Designing a minibinder against a MoaD/ThiS family protein

The target is a MoaD/ThiS family protein from Alphaproteobacteria, possibly a single domain of it: MRLVFLGKFGELAPESLHSPALPDGVRTLADLKGWIARQSPPLGRAMALTTTRVAVNQALVRDLSHPVAAGDEIAFLPPMSGG

The starting design is a helical minibinder of 93 residues: SLKEELKKLVKILLEDAKKIANGEPANKAEKAIKEAVKVLKKLGAPEVVKEQLKKVLEEYQKYDPNSPRGRRARNYLLMLIIILQDYIYEMEQ

The two are predicted to dock like this:
Amino acid sequence: MRLVFLGKFGELAPESLHSPALPDGVRTLADLKGWIARQSPPLGRAMALTTTRVAVNQALVRDLSHPVAAGDEIAFLPPMSGG
Amino acid sequence: SLKEELKKLVKILLEDAKKIANGEPANKAEKAIKEAVKVLKKLGAPEVVKEQLKKVLEEYQKYDPNSPRGRRARNYLLMLIIILQDYIYEMEQ
């Protein structure tokens, strides 16, 4: 799978998180966010402390129960200032 | 309608983001974002949304999407897409 960490999240994401294999037991965006937090606690804290927008295959998704697949691209955007 | 114009402009951005990812020439996004800002003005969108788009567009313009490092350009393009999709979602509530 391909993970895109936008804005300030990109500064926190280790290179190893860009193209992971789909982790065992990760089925939803919620599962994936939990897995990311275990790989990089600073990134996990940043994503938990802010309203994070998520796009799956370039489409905004609001429901964290949304499924994820090994071929997906998933982008994470922090809140922009002034919002 | 202005909403349908905005959705068409988002489709253009989505196509360019796919082109950059595939190493194909992408040259429509800058014009489409400038048009989207004009449509947002006509829709009465909050100033913060328009300012976010303008700031990200300035960053997008610093990178050649057709260079070997077009990934940086694509990242800013994804930000623009998400901002617009979020605004469209809010309009439809």

The site is a strand face of the target, carrying L6, A55 and L77, with the charged R2, R53 and E73 around it and loop residues Q58, L60, R62 and M80 alongside. The binder meets it mainly through helix 4. All structures and effects on binding here are computed, and none is measured in a laboratory. Each trial makes replacements in the working design, the best binder so far, which is initially the starting design.

Trial 1 makes K18L and Y89E, and the predicted interface is much less stable. Binder K18, in helix 1, only grazes target Q58, while Y89, in helix 4, lies against target R62. Glutamate could in principle pair with that arginine, but it gives up the ring's broad surface. The variant has no reliable pose, and the two effects cannot be separated.

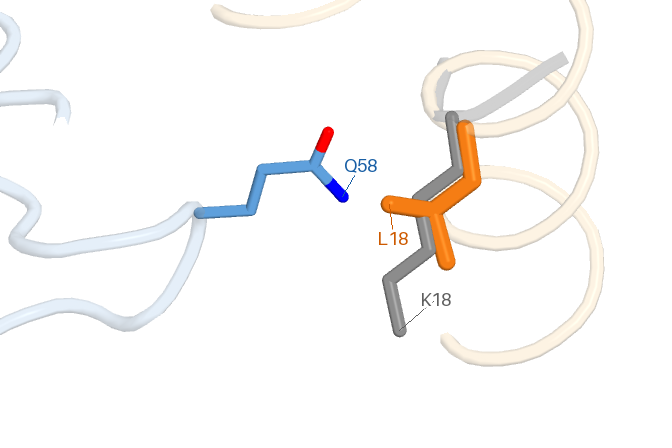
K18L near target Q58, overlaid on the earlier pose, with the old side chain gray, the new one orange and target residues blue. In every panel, a dashed line is a polar contact in that particular model; the text goes by what most predictions agree on, which may be fewer bonds.

Trial 2 brings R74N and Y89W, and predicted binding worsens sharply. Binder R74, in helix 4, forms a salt bridge with target E73 and a hydrogen bond to target Q58, despite the like charge of target R2 nearby. The shorter, neutral N74 holds no steady contact. W89 still rests on target R62, and binder L78 gains packing on target L6 and A75, but the binder's L14 hydrogen bond to Q58 and E90 salt bridge to R62 disappear. The lost polar contacts probably outweigh the added packing.

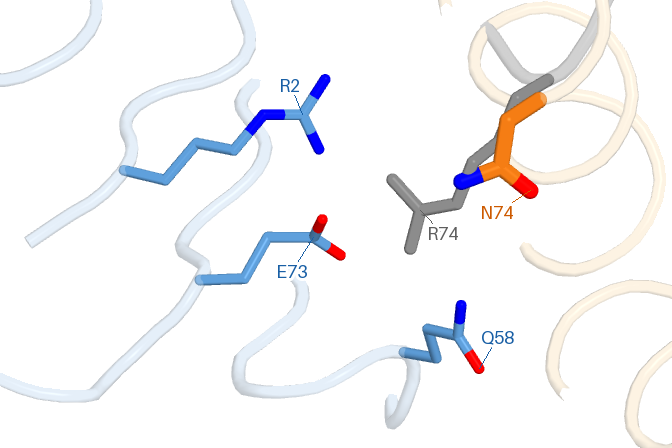
R74N with target R2, Q58 and E73.

In trial 3, the K18R and Y89A variant is predicted to bind far worse than the working design. Arginine keeps the charge at binder position 18, whereas alanine removes the ring that covers target R62. The ring is the likelier loss, though no dependable pose emerges to confirm it.

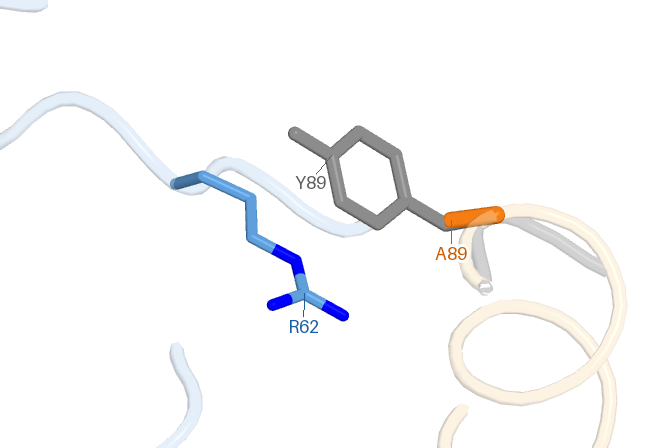
Y89A with target R62, overlaid on the earlier pose.

For trial 4, R74N with E90K, the computed verdict is strongly unfavorable. The binder gives up the charges that pair with target E73 and R62, and the new lysine in helix 4 would face an arginine. The variant cannot be placed with confidence, which is consistent with charge pairing mattering here.

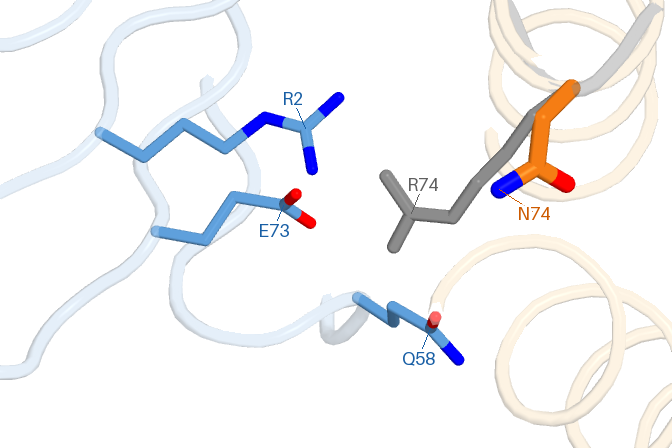
R74N with target R2, Q58 and E73, overlaid on the earlier pose.

After L14Y and A17D in trial 5, the modelled interface is far less stable. Both positions lie in helix 1 near target Q58: binder L14 packs against it and forms a backbone hydrogen bond, and A17 just brushes it. A bulky ring and a new charge may crowd this spot or disturb the binder's fold, but the pose is too uncertain to tell.

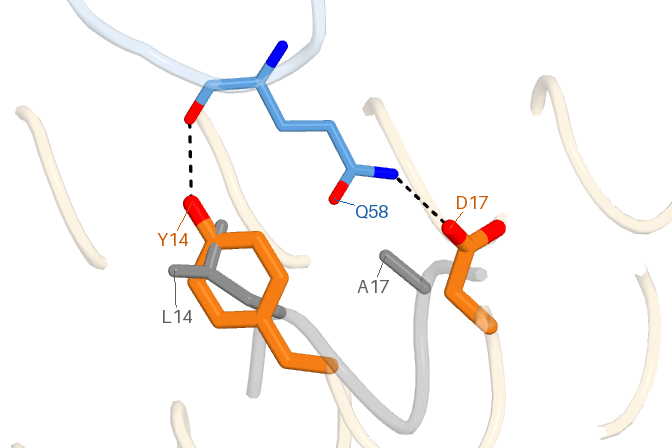
L14Y and A17D beside target Q58.

With V48L and Q85P in trial 6, predicted binding falls steeply and no convincing pose remains. Binder V48, in helix 3, touches G82 in the target's tail. Binder Q85, in helix 4, hydrogen-bonds to the backbone of target Q58 and L60. Proline cannot reproduce that bonding and tends to break helices, making it the stronger suspect.

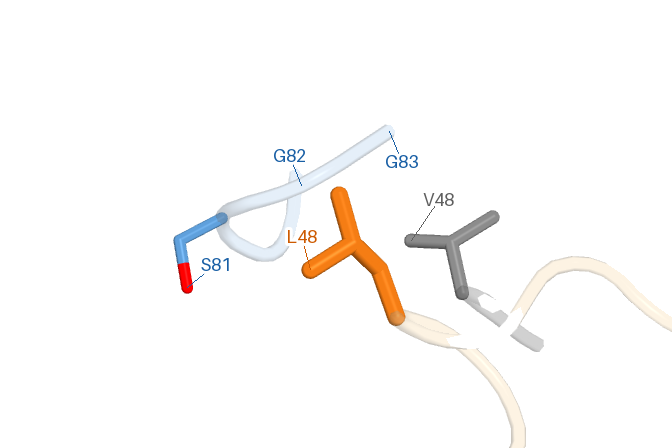
V48L near target S81, G82 and G83, overlaid on the earlier pose.

Trial 7 compares R74L and Y89I with the working design, and expected binding is much worse. Binder L74 has no charge for target E73 or hydrogen-bond donor for Q58, and I89 offers target R62 no flat ring. Aliphatic side chains seem poorly matched to these polar partners, although the model finds no firm arrangement.

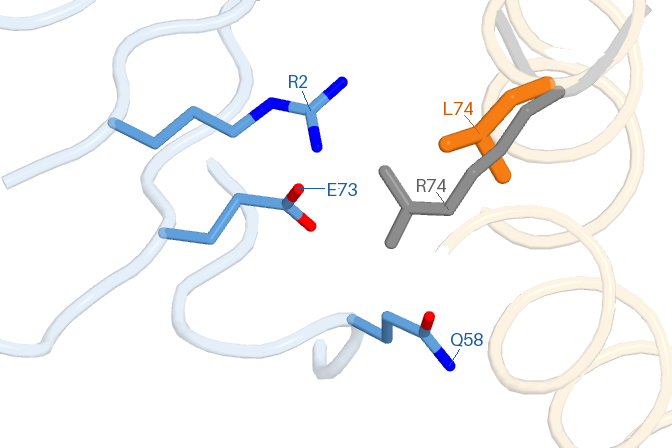
R74L with target R2, Q58 and E73, overlaid on the earlier pose.

Looking at Q52N and L78N in trial 8, the prediction is heavily unfavorable. Binder Q52, in helix 3, rests on target M80 and hydrogen-bonds to the backbone of S81, which a shorter amide may not reach. Binder L78 leans on target Q58, and asparagine would make this part of helix 4 polar. Either could explain the absence of a settled pose.

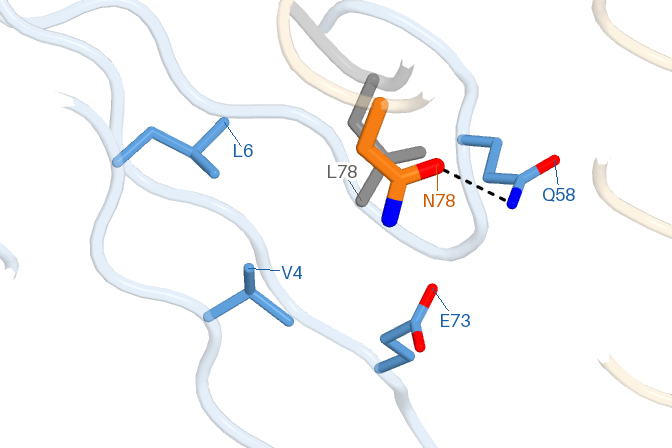
L78N among target V4, L6, Q58 and E73.

The interface after I82P and D86N, in trial 9, is predicted to be much less stable. Binder I82 sits mid-helix 4 against target R53, A55 and L77, and D86 forms salt bridges with target R53 and R62. Proline likely distorts the helix while asparagine removes the charge, and the resulting pose is unreliable.

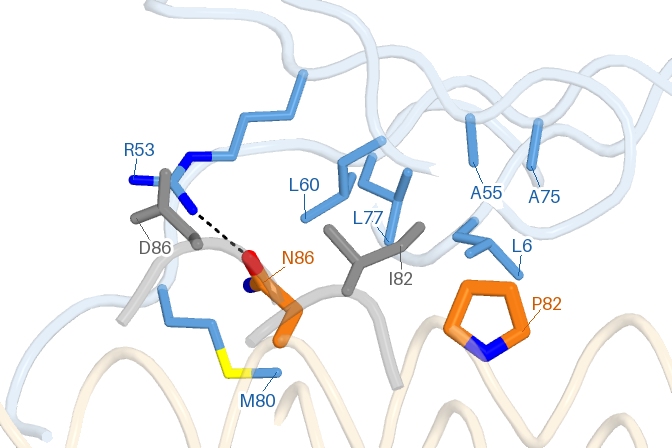
I82P and D86N with surrounding target residues, including R53, A55, L60 and L77.

Trial 10 introduces R74S and M79K, and modelled binding worsens greatly, with no trustworthy pose. Serine cannot replace the binder's salt bridge to target E73. Binder M79, in helix 4, nestles against target L6, L77 and M80, a nonpolar patch where burying a lysine's charge is probably costly.

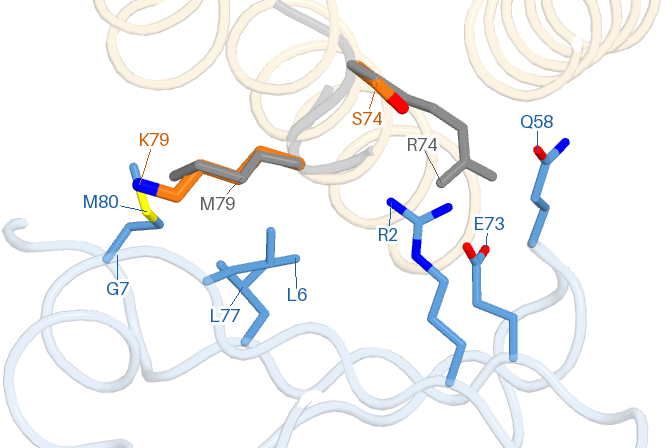
M79K and R74S overlaid on the earlier pose, with target residues including L6, Q58, E73, L77 and M80.

The K55D and N75F variant of trial 11 is predicted to bind far worse than the working design. Binder K55, in helix 3, hardly reaches target S81, and N75, in helix 4, contacts target L6. A rigid ring may fit badly against that strand, or the charge reversal may unsettle the binder. No clear pose is available to decide.

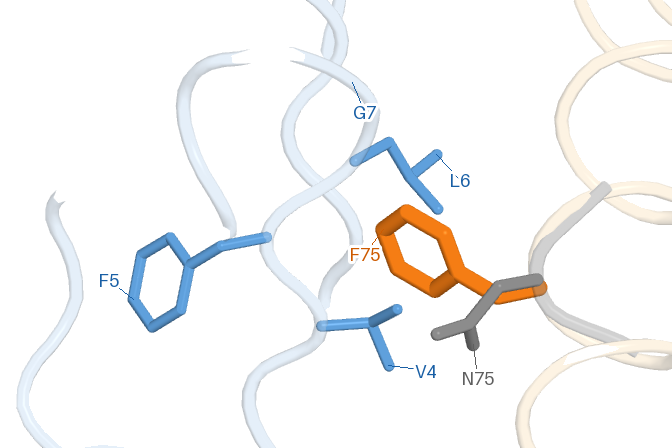
N75F near target V4, F5, L6 and G7, overlaid on the earlier pose.

For R71L and Q85K in trial 12, the computed verdict is very unfavorable. Binder R71, in helix 4, only skims target R2, and L71 makes no lasting contact. K85 merely grazes target N57 and Q58, losing the backbone hydrogen bonds, perhaps because lysine can only donate while glutamine can also accept. Binder I82 and D86 gain packing on target L60, but the binder loses its L14 hydrogen bond to Q58, its Q52 hydrogen bond to S81 and its V48 contact with G82.

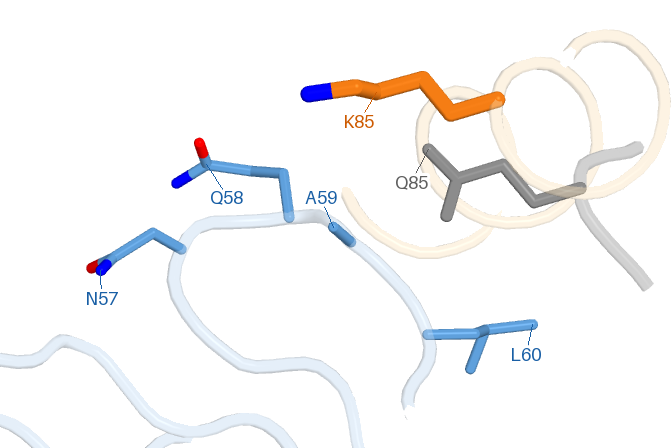
Q85K with target N57, Q58, A59 and L60.

After N75K and D86E in trial 13, the predicted interface is more stable. Binder K75 keeps the contact with target L6 and extends to V4, likely using its long, flexible hydrocarbon stem. Binder E86 retains the salt bridges to target R53 and R62 and adds packing on L60. Both lengthen a side chain while preserving its contacts, though neither can be credited alone. This variant becomes the working design.

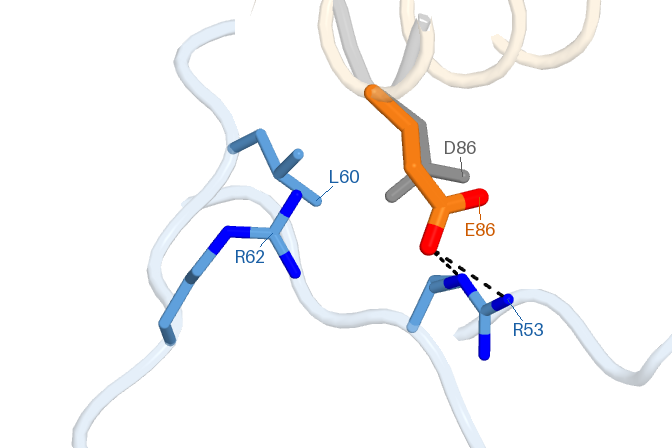
D86E with target R53, L60 and R62.

Trial 14 tries K75Y and I82M, and predicted binding drops sharply. Tyrosine puts a ring at binder position 75, facing target V4 and L6, as phenylalanine does in trial 11. Methionine trades the compact branch of binder I82 for a flexible chain over target A55 and L77. Either may spoil the fit, and no pose is well supported.

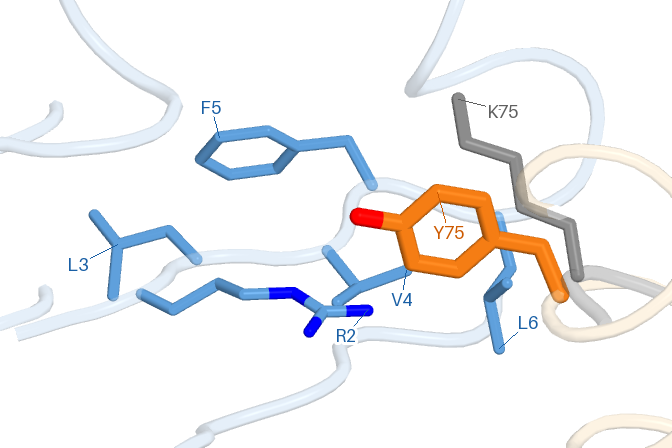
K75Y along target residues R2 to L6, overlaid on the earlier pose.

In trial 15, V48L with Q85Y is expected to bind much worse than the working design. Binder V48 now only brushes target S81, while Q85 still bonds to the backbone of target Q58 and L60, a geometry tyrosine is unlikely to match. The variant has no secure pose. Since V48L also appears in trial 6, its share of the loss remains open.

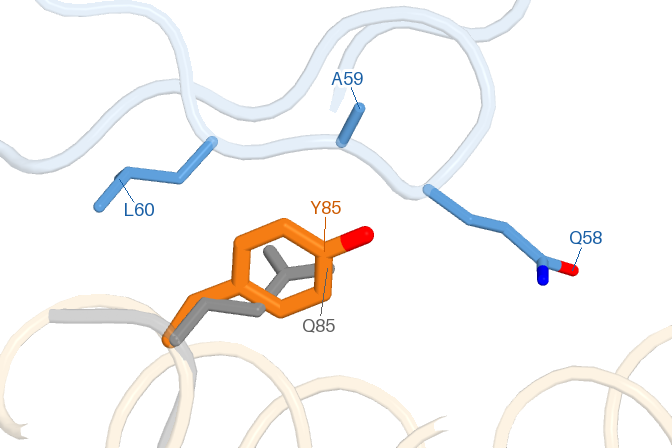
Q85Y with target Q58, A59 and L60, overlaid on the earlier pose.

Looking at K75Y and E86L in trial 16, the predicted verdict is strongly unfavorable. The ring returns at binder position 75, and L86, though it might pack against target L60, cannot form salt bridges with R53 or R62. The uncertain pose leaves both explanations standing.

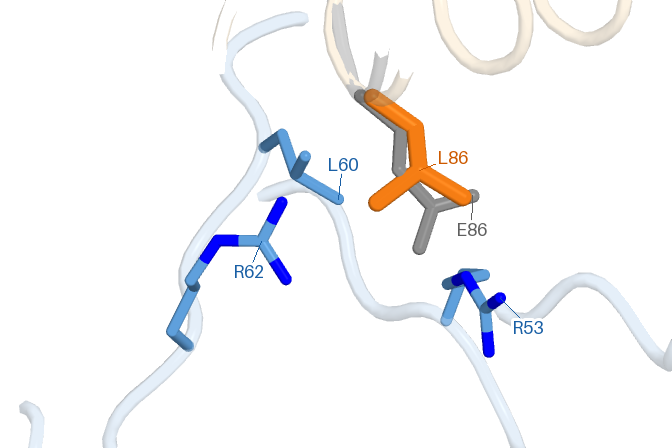
E86L with target R53, L60 and R62, overlaid on the earlier pose.

After L14I and V56I in trial 17, the modelled interface is more stable. Binder L14 contacts target Q58 and V56, in helix 3, contacts target M80, yet neither isoleucine touches the target steadily. Instead, binder Y60 packs against target Q58 and hydrogen-bonds to E73, and binder P65 meets target R2. The binder's Q52 packing on M80, R74 hydrogen bond to Q58 and E86 salt bridge to R62 are lost. Repacking inside the binder may shift how it sits, but the contacts alone do not explain the gain. Both replacements enter the working design.

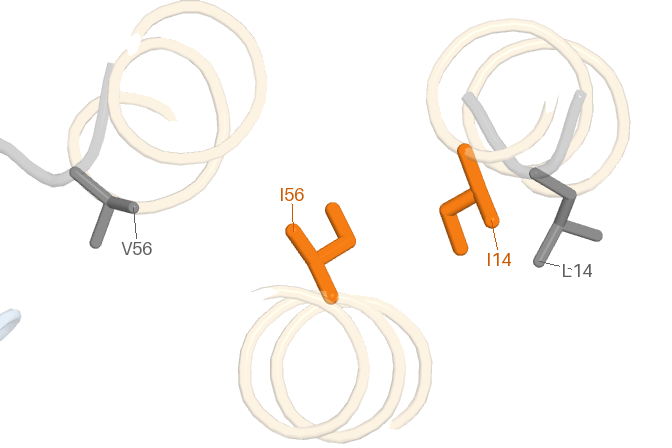
L14I and V56I, with the old binder overlaid on the new pose and no target residue near enough to draw.

The best design overall carries L14I, V56I, N75K and D86E, has a confidently modelled interface and is predicted to bind far better than the start: SLKEELKKLVKILIEDAKKIANGEPANKAEKAIKEAVKVLKKLGAPEVVKEQLKKILEEYQKYDPNSPRGRRARKYLLMLIIILQEYIYEMEQ

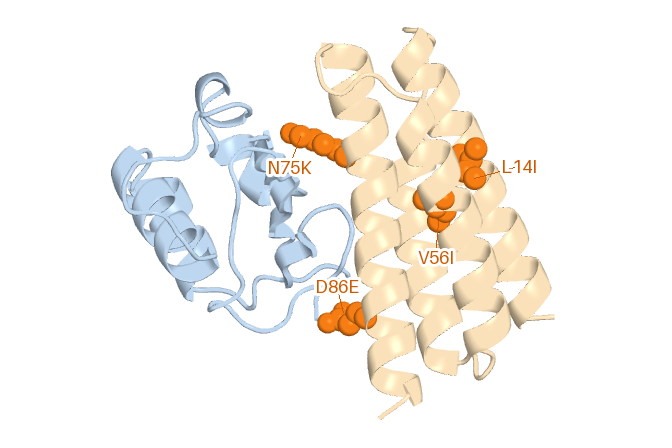
The final complex, with the target pale blue, the binder pale orange and side chains that differ from the start as orange spheres.

The predictions favor an unbroken helix 4 with a nonpolar center: binder L78 against target V4, Q58 and A75, M79 against L6, L77 and M80, and I82 against R53, A55 and L77. Around it they favor matched charges, with binder R74 paired to target E73, E86 to R53 and, in the final pose, R71 to E15. Binder position 75 suits a long, flexible lysine, which lies over target V4 and L6 and hydrogen-bonds to the F5 backbone. Position 85 suits glutamine for the backbone of target Q58 and L60, and position 89 suits tyrosine against R62. Outside this helix, binder Y60, L57, I33 and P65 add support, alongside conservative isoleucines at 14 and 56.

Because every trial pairs its replacements, the warnings are inferences. The predictions argue against proline in helix 4, polar or charged residues in its nonpolar center, aromatic rings at binder position 75, removing the charges at 74 and 86, and giving up Q85 or Y89.